# A nanobody against an Oxalobacter phage head-tail joining protein

Target sequence (possibly one domain of the protein): MAFTVEQFNAVEKALANGLLEVDYGGKRVRYRSMDELLRVRNLMRSELTASGLISGGNSNRGPAALAIFSRD

Starting nanobody (VHH) sequence: QVQLQESGGGLVQPGGSLRLSCTASESDSVIKYMGWYRQISGKERELVARINFILGNIDYSDSVKGRFTITRDNTKNTVYLQMNSLKRGDTAVYYCNAQIFRNDIIRNIWGQGTQVTVSS

The site combines helical residues of the target (Gln7, Glu36, Arg39, Val40, Asn42, Leu43, Met44, Ser46, Glu47) with strand residues (Tyr24, Lys27, Val29) and loop residues (Met1, Phe3, Tyr31, Arg32). Both chains are numbered sequentially, without an antibody numbering scheme. All structures and binding effects here are computed, not measured, and may be mistaken.

Each mutant is built on and compared with the baseline, the best design up to that point.

## CDR2 and the surface around target Phe3

Ile54→Leu with Leu55→Asn ranks far lower than the starting design. In that design, binder Ile54 rests against target Phe3, Val40 and Leu43 and makes a backbone hydrogen bond to Tyr31, while binder Leu55 lies against target Phe3, Gln7 and Tyr24. The mutant cannot be placed reliably on the target. Moving the branch point at 54 and putting a polar amide at 55 could each disturb this largely hydrophobic fit.

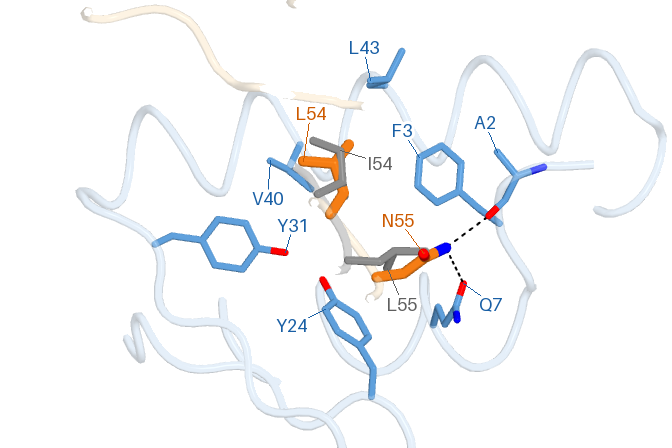
Ile54→Leu and Leu55→Asn near target Phe3, Tyr24, Val40 and Leu43, with old side chains in gray, new ones in orange and target residues in blue. Dashes in these pictures mark polar contacts in a single prediction; the discussion ignores those that don't recur across predictions.

Leu55→Tyr alone weakens the modelled interaction and leaves the binding geometry uncertain. Tyrosine might seem a natural partner for target Phe3 and Tyr24, but its rigid ring probably cannot settle where leucine does.

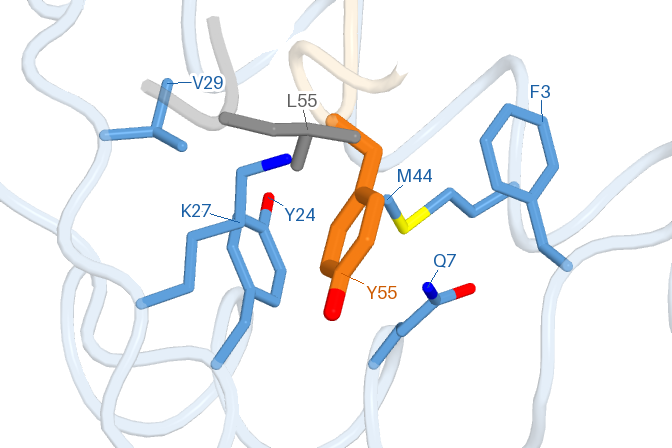
Leu55→Tyr with target Phe3, Gln7 and Tyr24.

Leu55→Trp is predicted to destabilize the complex severely. Again no dependable structure emerges. The still larger ring fares worse than tyrosine, which suggests that room beside target Phe3 and Tyr24 is limited.

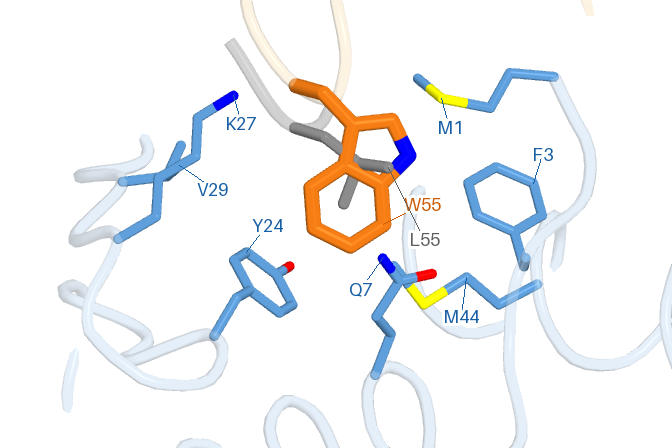
Leu55→Trp with target Met1, Phe3, Gln7 and Tyr24.

Leu55→Trp together with Phe101→Met ranks much lower. Binder Phe101, in CDR3, normally lies along target Asn42, Leu43 and Ser46, but this mutant has no trustworthy placement. Tryptophan is already very costly alone, so little can be said about methionine.

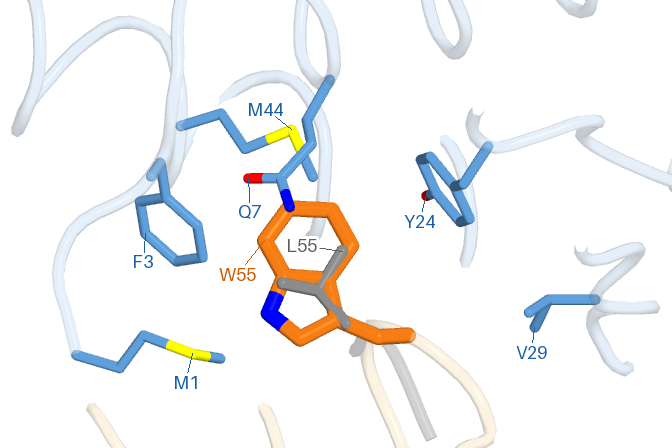
Leu55→Trp, from the double mutant, with target Phe3, Tyr24 and Met44.

With Val30→Asp and Ile54→Tyr, the modelled interaction gets far weaker. Binder Val30, in CDR1, sits against target Arg39. An aspartate could in principle pair with that arginine, but the model is too uncertain to show it. Lost nonpolar surface at 30, crowding at 54, or both may be responsible.

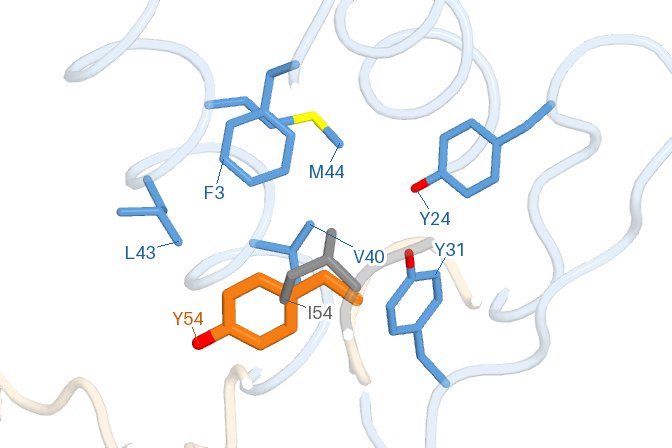
Ile54→Tyr with target Phe3, Tyr31, Val40 and Leu43.

Leu55→Tyr plus Gly56→Asp falls far down the ranking. Binder Gly56 only grazes target Lys27, and the mutant gives no clear binding mode. The drop exceeds that for tyrosine alone, so aspartate seems to add a cost despite the positive charge nearby.

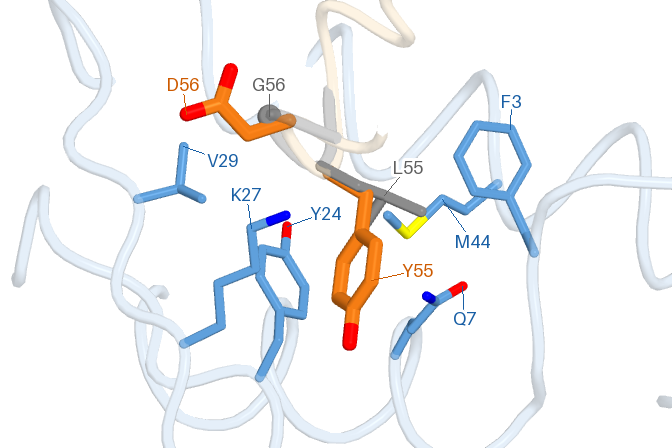
Leu55→Tyr and Gly56→Asp with target Phe3, Tyr24, Lys27 and Val29.

Tyr33→Val with Ile54→Asp is predicted to destabilize the complex. Binder Tyr33, in CDR1, has only a marginal contact with target Met1, whereas Ile54 is central. The mutant's position is unresolved. Burying a carboxylate among target Phe3, Val40 and Leu43 is a likely penalty, though the loss of tyrosine may contribute.

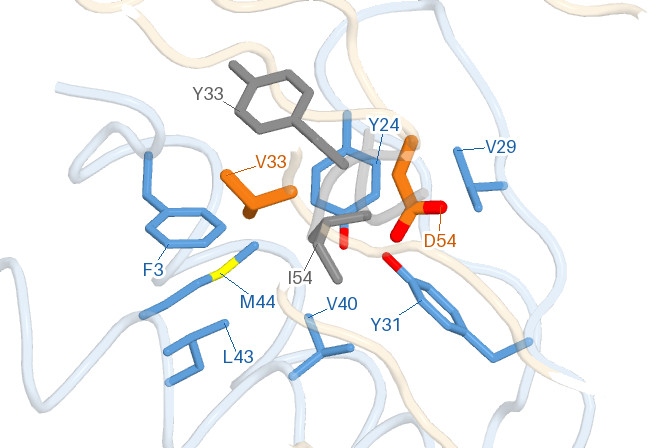
Ile54→Asp and Tyr33→Val with target Phe3, Tyr31, Val40 and Leu43.

Combining Glu26→Trp and Leu55→Ser greatly weakens the modelled interaction, and no firm arrangement is found. Tryptophan cannot keep the salt bridge from binder Glu26, in CDR1, to target Arg32. Serine offers little of leucine's surface to target Phe3 and Tyr24. Either loss could matter.

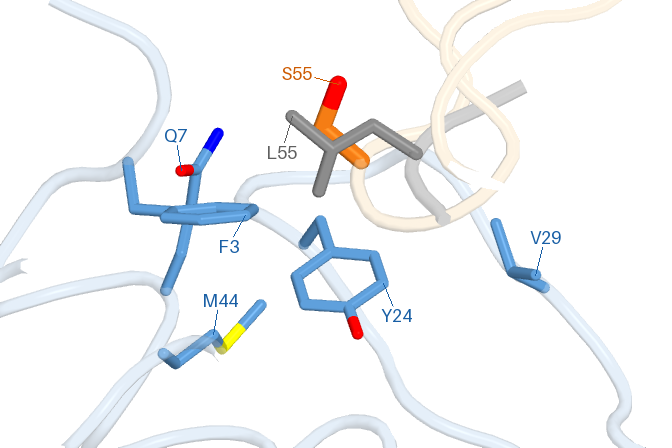
Leu55→Ser with target Phe3, Gln7 and Tyr24.

Gly56→Ala with Asp104→Gly ranks higher, and this mutant becomes the baseline. Where glycine only brushed target Lys27, binder Ala56 makes a backbone hydrogen bond to it. Position 104, in CDR3, stays at the fringe of target Ser46 before and after. Alanine may steady CDR2 in a shape suited to the new bond, but neither change is tested alone.

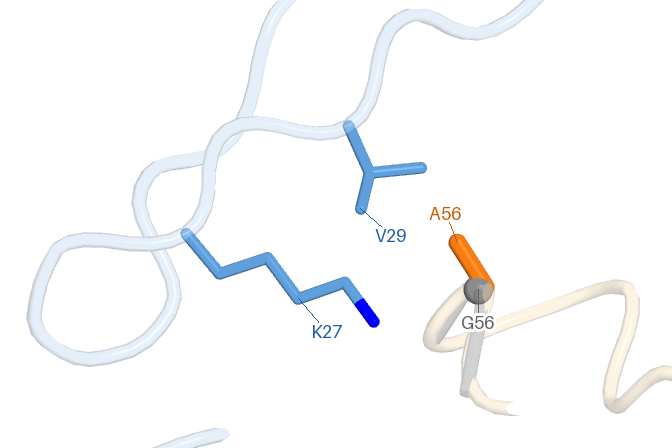
Gly56→Ala with target Lys27 and Val29.

## Both sides of target Leu43

Phe101→Leu is predicted to destabilize the complex sharply. The binder's ring had covered target Asn42, Leu43 and Ser46, and with leucine the nanobody has no well-defined position. Hydrophobicity alone is evidently insufficient here, and a broad, flat side chain probably suits this helical surface better.

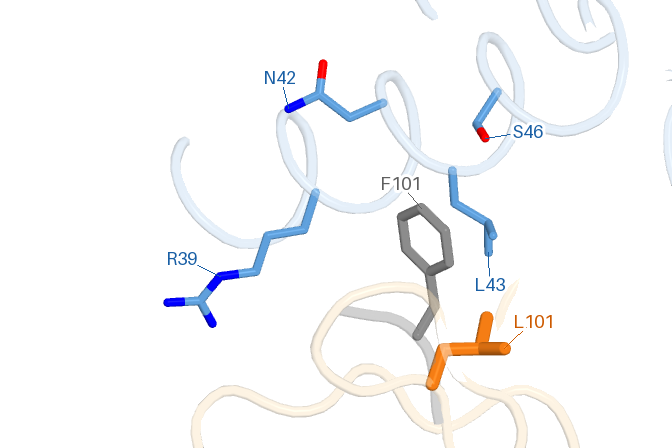
Phe101→Leu with target Arg39, Asn42, Leu43 and Ser46.

Ile54→Val leaves the ranking about unchanged and is not carried forward. Binder Val54 keeps the contacts with target Phe3 and Val40 and the backbone bond to Tyr31, but no longer reaches Leu43. Framework Arg72 of the binder also comes close to the like-charged target Arg32. Valine shares isoleucine's branching at the beta carbon, which may explain why it is tolerated.

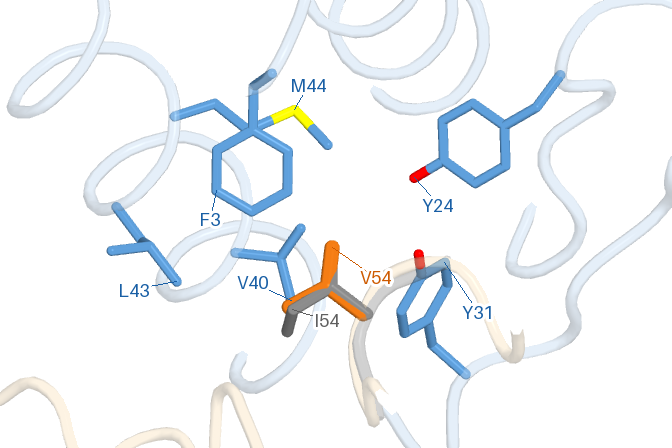
Ile54→Val with target Phe3, Tyr31, Val40 and Leu43.

The modelled interaction gets much weaker with Glu26→Met and Phe101→Leu. Methionine has no charge to pair with target Arg32, and the complex is poorly defined. Leucine at 101 causes a large drop by itself, so the worth of the salt bridge remains unknown.

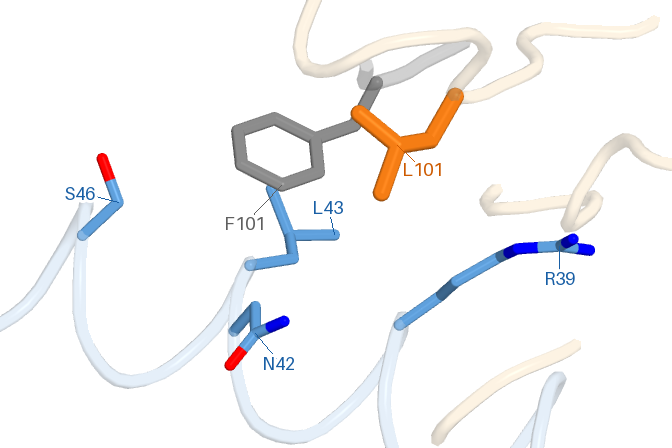
Phe101→Leu, from the double mutant, with target Asn42, Leu43 and Ser46.

Phe53→Trp with Phe101→Arg ranks far below the baseline and yields no credible placement. Binder Phe53, in CDR2, hardly meets target Tyr31, though a larger ring could disturb the loop. Arginine puts a flexible, charged chain where a ring lay on target Leu43. That is a plausible cause, although it is not isolated.

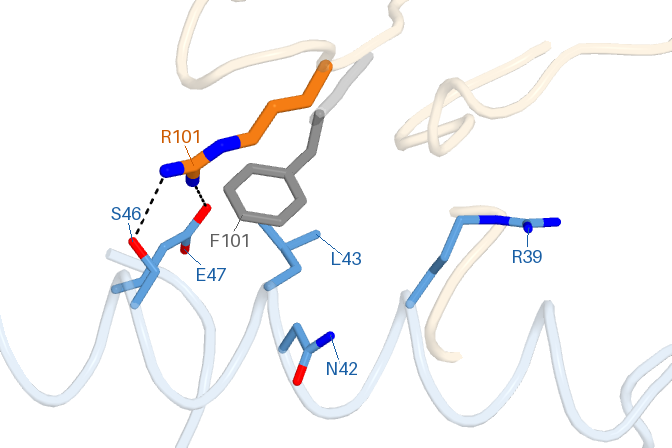
Phe101→Arg with target Asn42, Leu43, Ser46 and Glu47.

Val30→Leu strengthens the modelled interaction and joins the baseline. By this stage binder Val30 touches target Arg39 and Leu43, and leucine keeps both while extending to Val40. Binder Asn57 also gains a hydrogen bond to target Lys27. The longer side chain probably fills spare room on the hydrophobic face of the helix, and as the only change it can take the credit.

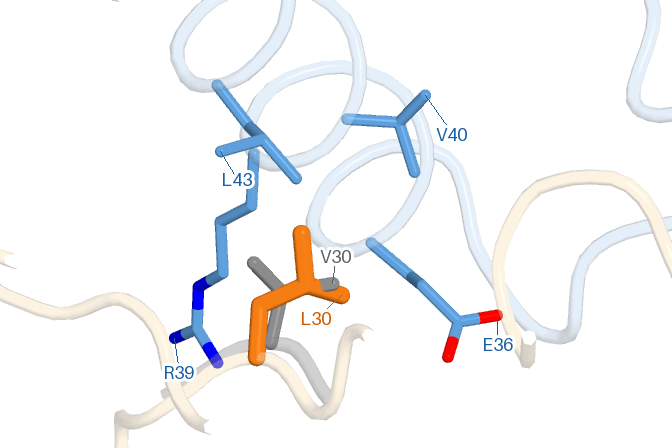
Val30→Leu with target Glu36, Arg39, Val40 and Leu43.

Ile54→Met plus Ala56→Asp is predicted to be strongly destabilizing. Neither the packing of binder residue 54 on target Phe3, Val40 and Leu43 nor the backbone bond from 56 to target Lys27 can be confirmed in the uncertain model. Methionine lacks beta branching, and aspartate at 56 has accompanied a large drop before, so both are suspects.

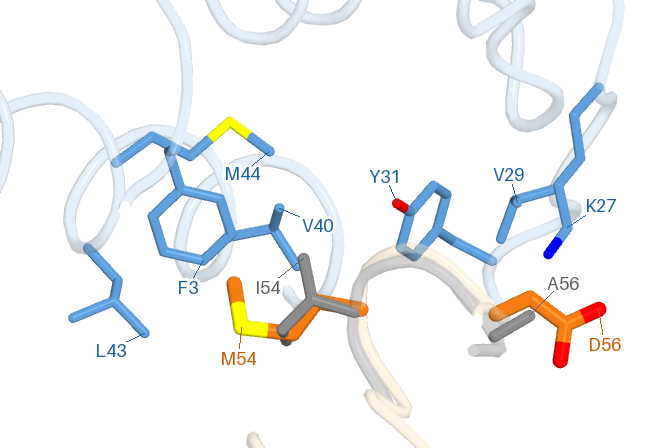
Ile54→Met and Ala56→Asp with target Phe3, Lys27, Val29, Val40 and Leu43.

## Along the target helix from Arg39 to Glu47

Lys32→Ile with Arg102→Leu is predicted to stabilize the complex, and both changes enter the baseline. Binder Lys32, in CDR1, lay against target Phe3 and Leu43 and formed a salt bridge with Glu47. Isoleucine retains only the Leu43 contact, while neighbouring binder Tyr33 now settles against target Met1. Position 102, in CDR3, has no persistent contact as either residue. A nonpolar side chain may suit the surroundings of Leu43, but the contacts do not fully explain the gain, and it cannot be assigned to one change.

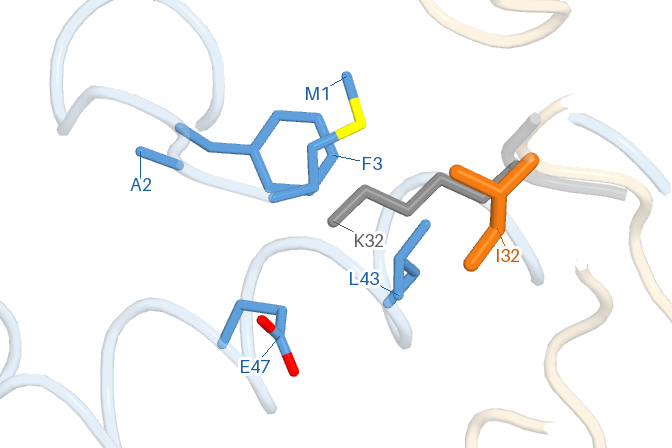
Lys32→Ile with target Met1, Phe3, Leu43 and Glu47.

Asp28→Glu has essentially no effect on rank, so aspartate stays. In the baseline, binder Asp28 of CDR1 holds target Arg39 through a backbone hydrogen bond and a salt bridge. Glutamate keeps only the backbone bond, suggesting that this salt bridge adds little.

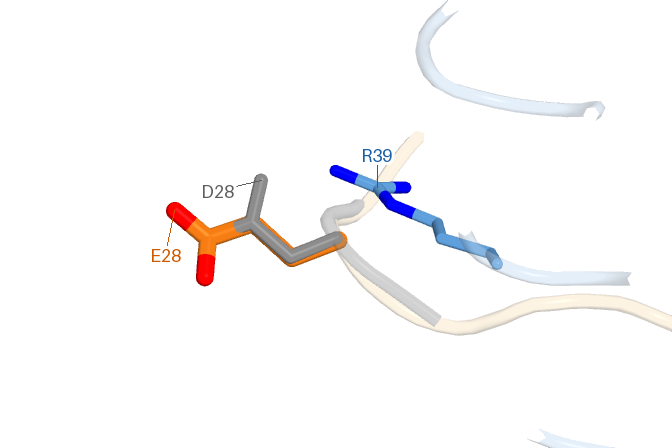
Asp28→Glu with target Arg39.

With Leu30→Met and Phe101→Val, the modelled interaction becomes far weaker. Binder Met30 still reaches target Arg39, Val40 and Leu43, but Val101 makes no lasting contact where phenylalanine covered Asn42, Leu43 and Ser46. Elsewhere, binder Asp28 loses its salt bridge to target Arg39, Ile54 loses contact with Leu43, and Leu55 loses a backbone bond to Lys27. Given the result for leucine at 101, the missing ring is the likelier cause, and it may help seat the whole nanobody.

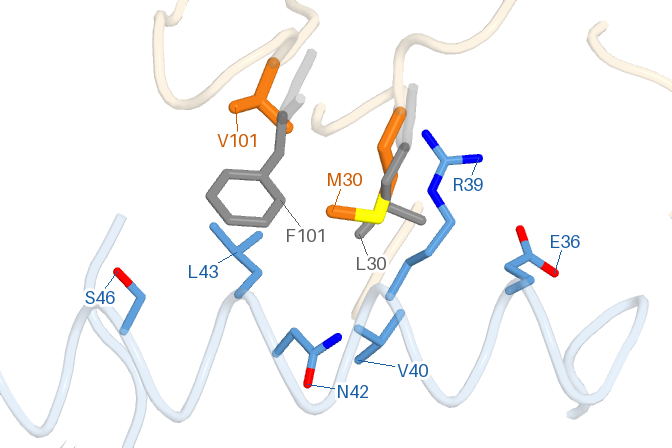
Leu30→Met and Phe101→Val with target Arg39, Val40, Asn42, Leu43 and Ser46.

Ala56→Glu with Ile106→Lys ranks about level with the baseline and is not kept. Binder Glu56 preserves the backbone bond to target Lys27 and adds contact with Val29. In CDR3, Ile106 only skimmed target Leu43 and Glu47, whereas lysine forms a salt bridge with Glu47. Binder Phe101 meanwhile loses contact with target Ser46, which may offset these additions. Glutamate's tolerance here suggests that any trouble with aspartate at 56 involves more than charge.

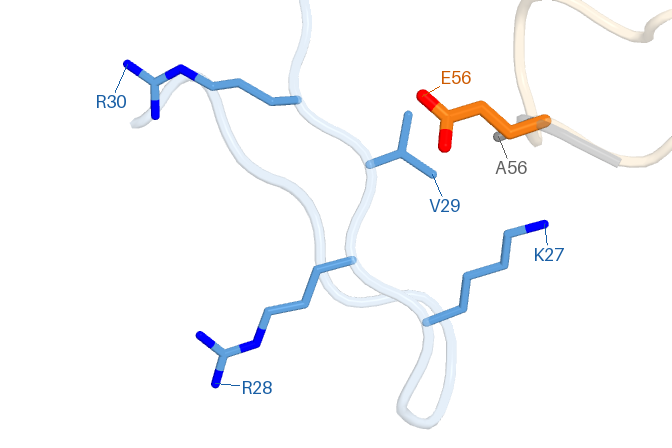
Ala56→Glu with target Lys27, Arg28, Val29 and Arg30.

## The interface as a whole

The best design carries Val30→Leu, Lys32→Ile, Gly56→Ala, Arg102→Leu and Asp104→Gly. It ranks far higher than the starting design, and its interface is predicted with confidence.

Final nanobody sequence: QVQLQESGGGLVQPGGSLRLSCTASESDSLIIYMGWYRQISGKERELVARINFILANIDYSDSVKGRFTITRDNTKNTVYLQMNSLKRGDTAVYYCNAQIFLNGIIRNIWGQGTQVTVSS

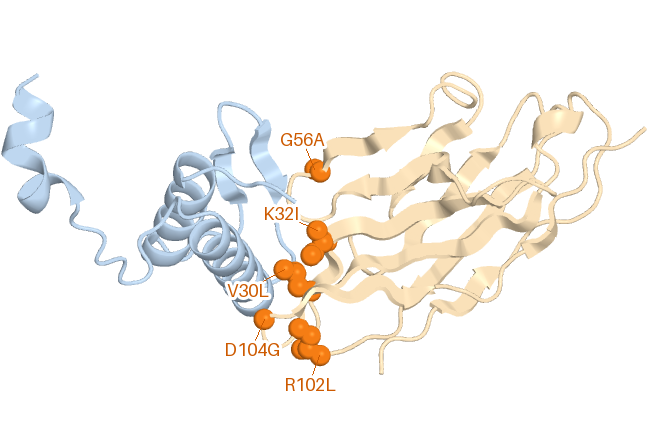
The final complex, with the target in pale blue, the binder in pale orange and the side chains that differ from the start as orange spheres.

The predictions favor a closely fitted hydrophobic core over target Phe3, Val40 and Leu43. At binder position 54 they favor isoleucine, with valine tolerated. At 55 they favor leucine against target Met1, Phe3, Gln7 and Tyr24, where tyrosine and tryptophan each rank lower. Position 101 appears to need phenylalanine's flat ring across target Asn42, Leu43 and Ser46, and leucine does better than valine at 30. Isoleucine at 32 and alanine at 56 belong to the favored design, though each arrives with a CDR3 change.

Around this core, backbone hydrogen bonds link binder Asp28 to target Arg39, Ile54 to Tyr31, and Leu55 and Ala56 to Lys27. Binder Tyr33 rests on target Met1, and framework Asn77 hydrogen-bonds to target Arg32, although binder Arg72 remains near that same positive charge. Salt bridges to target Arg39 and Glu47 appear dispensable, and adding one brings no clear predicted gain.

The predictions argue most directly against aromatic bulk at 55 and against replacing Phe101 with a smaller aliphatic side chain. On the weaker evidence of paired changes, they also disfavor polar residues at 54 and 55, leucine or methionine at 54, and aspartate at 56.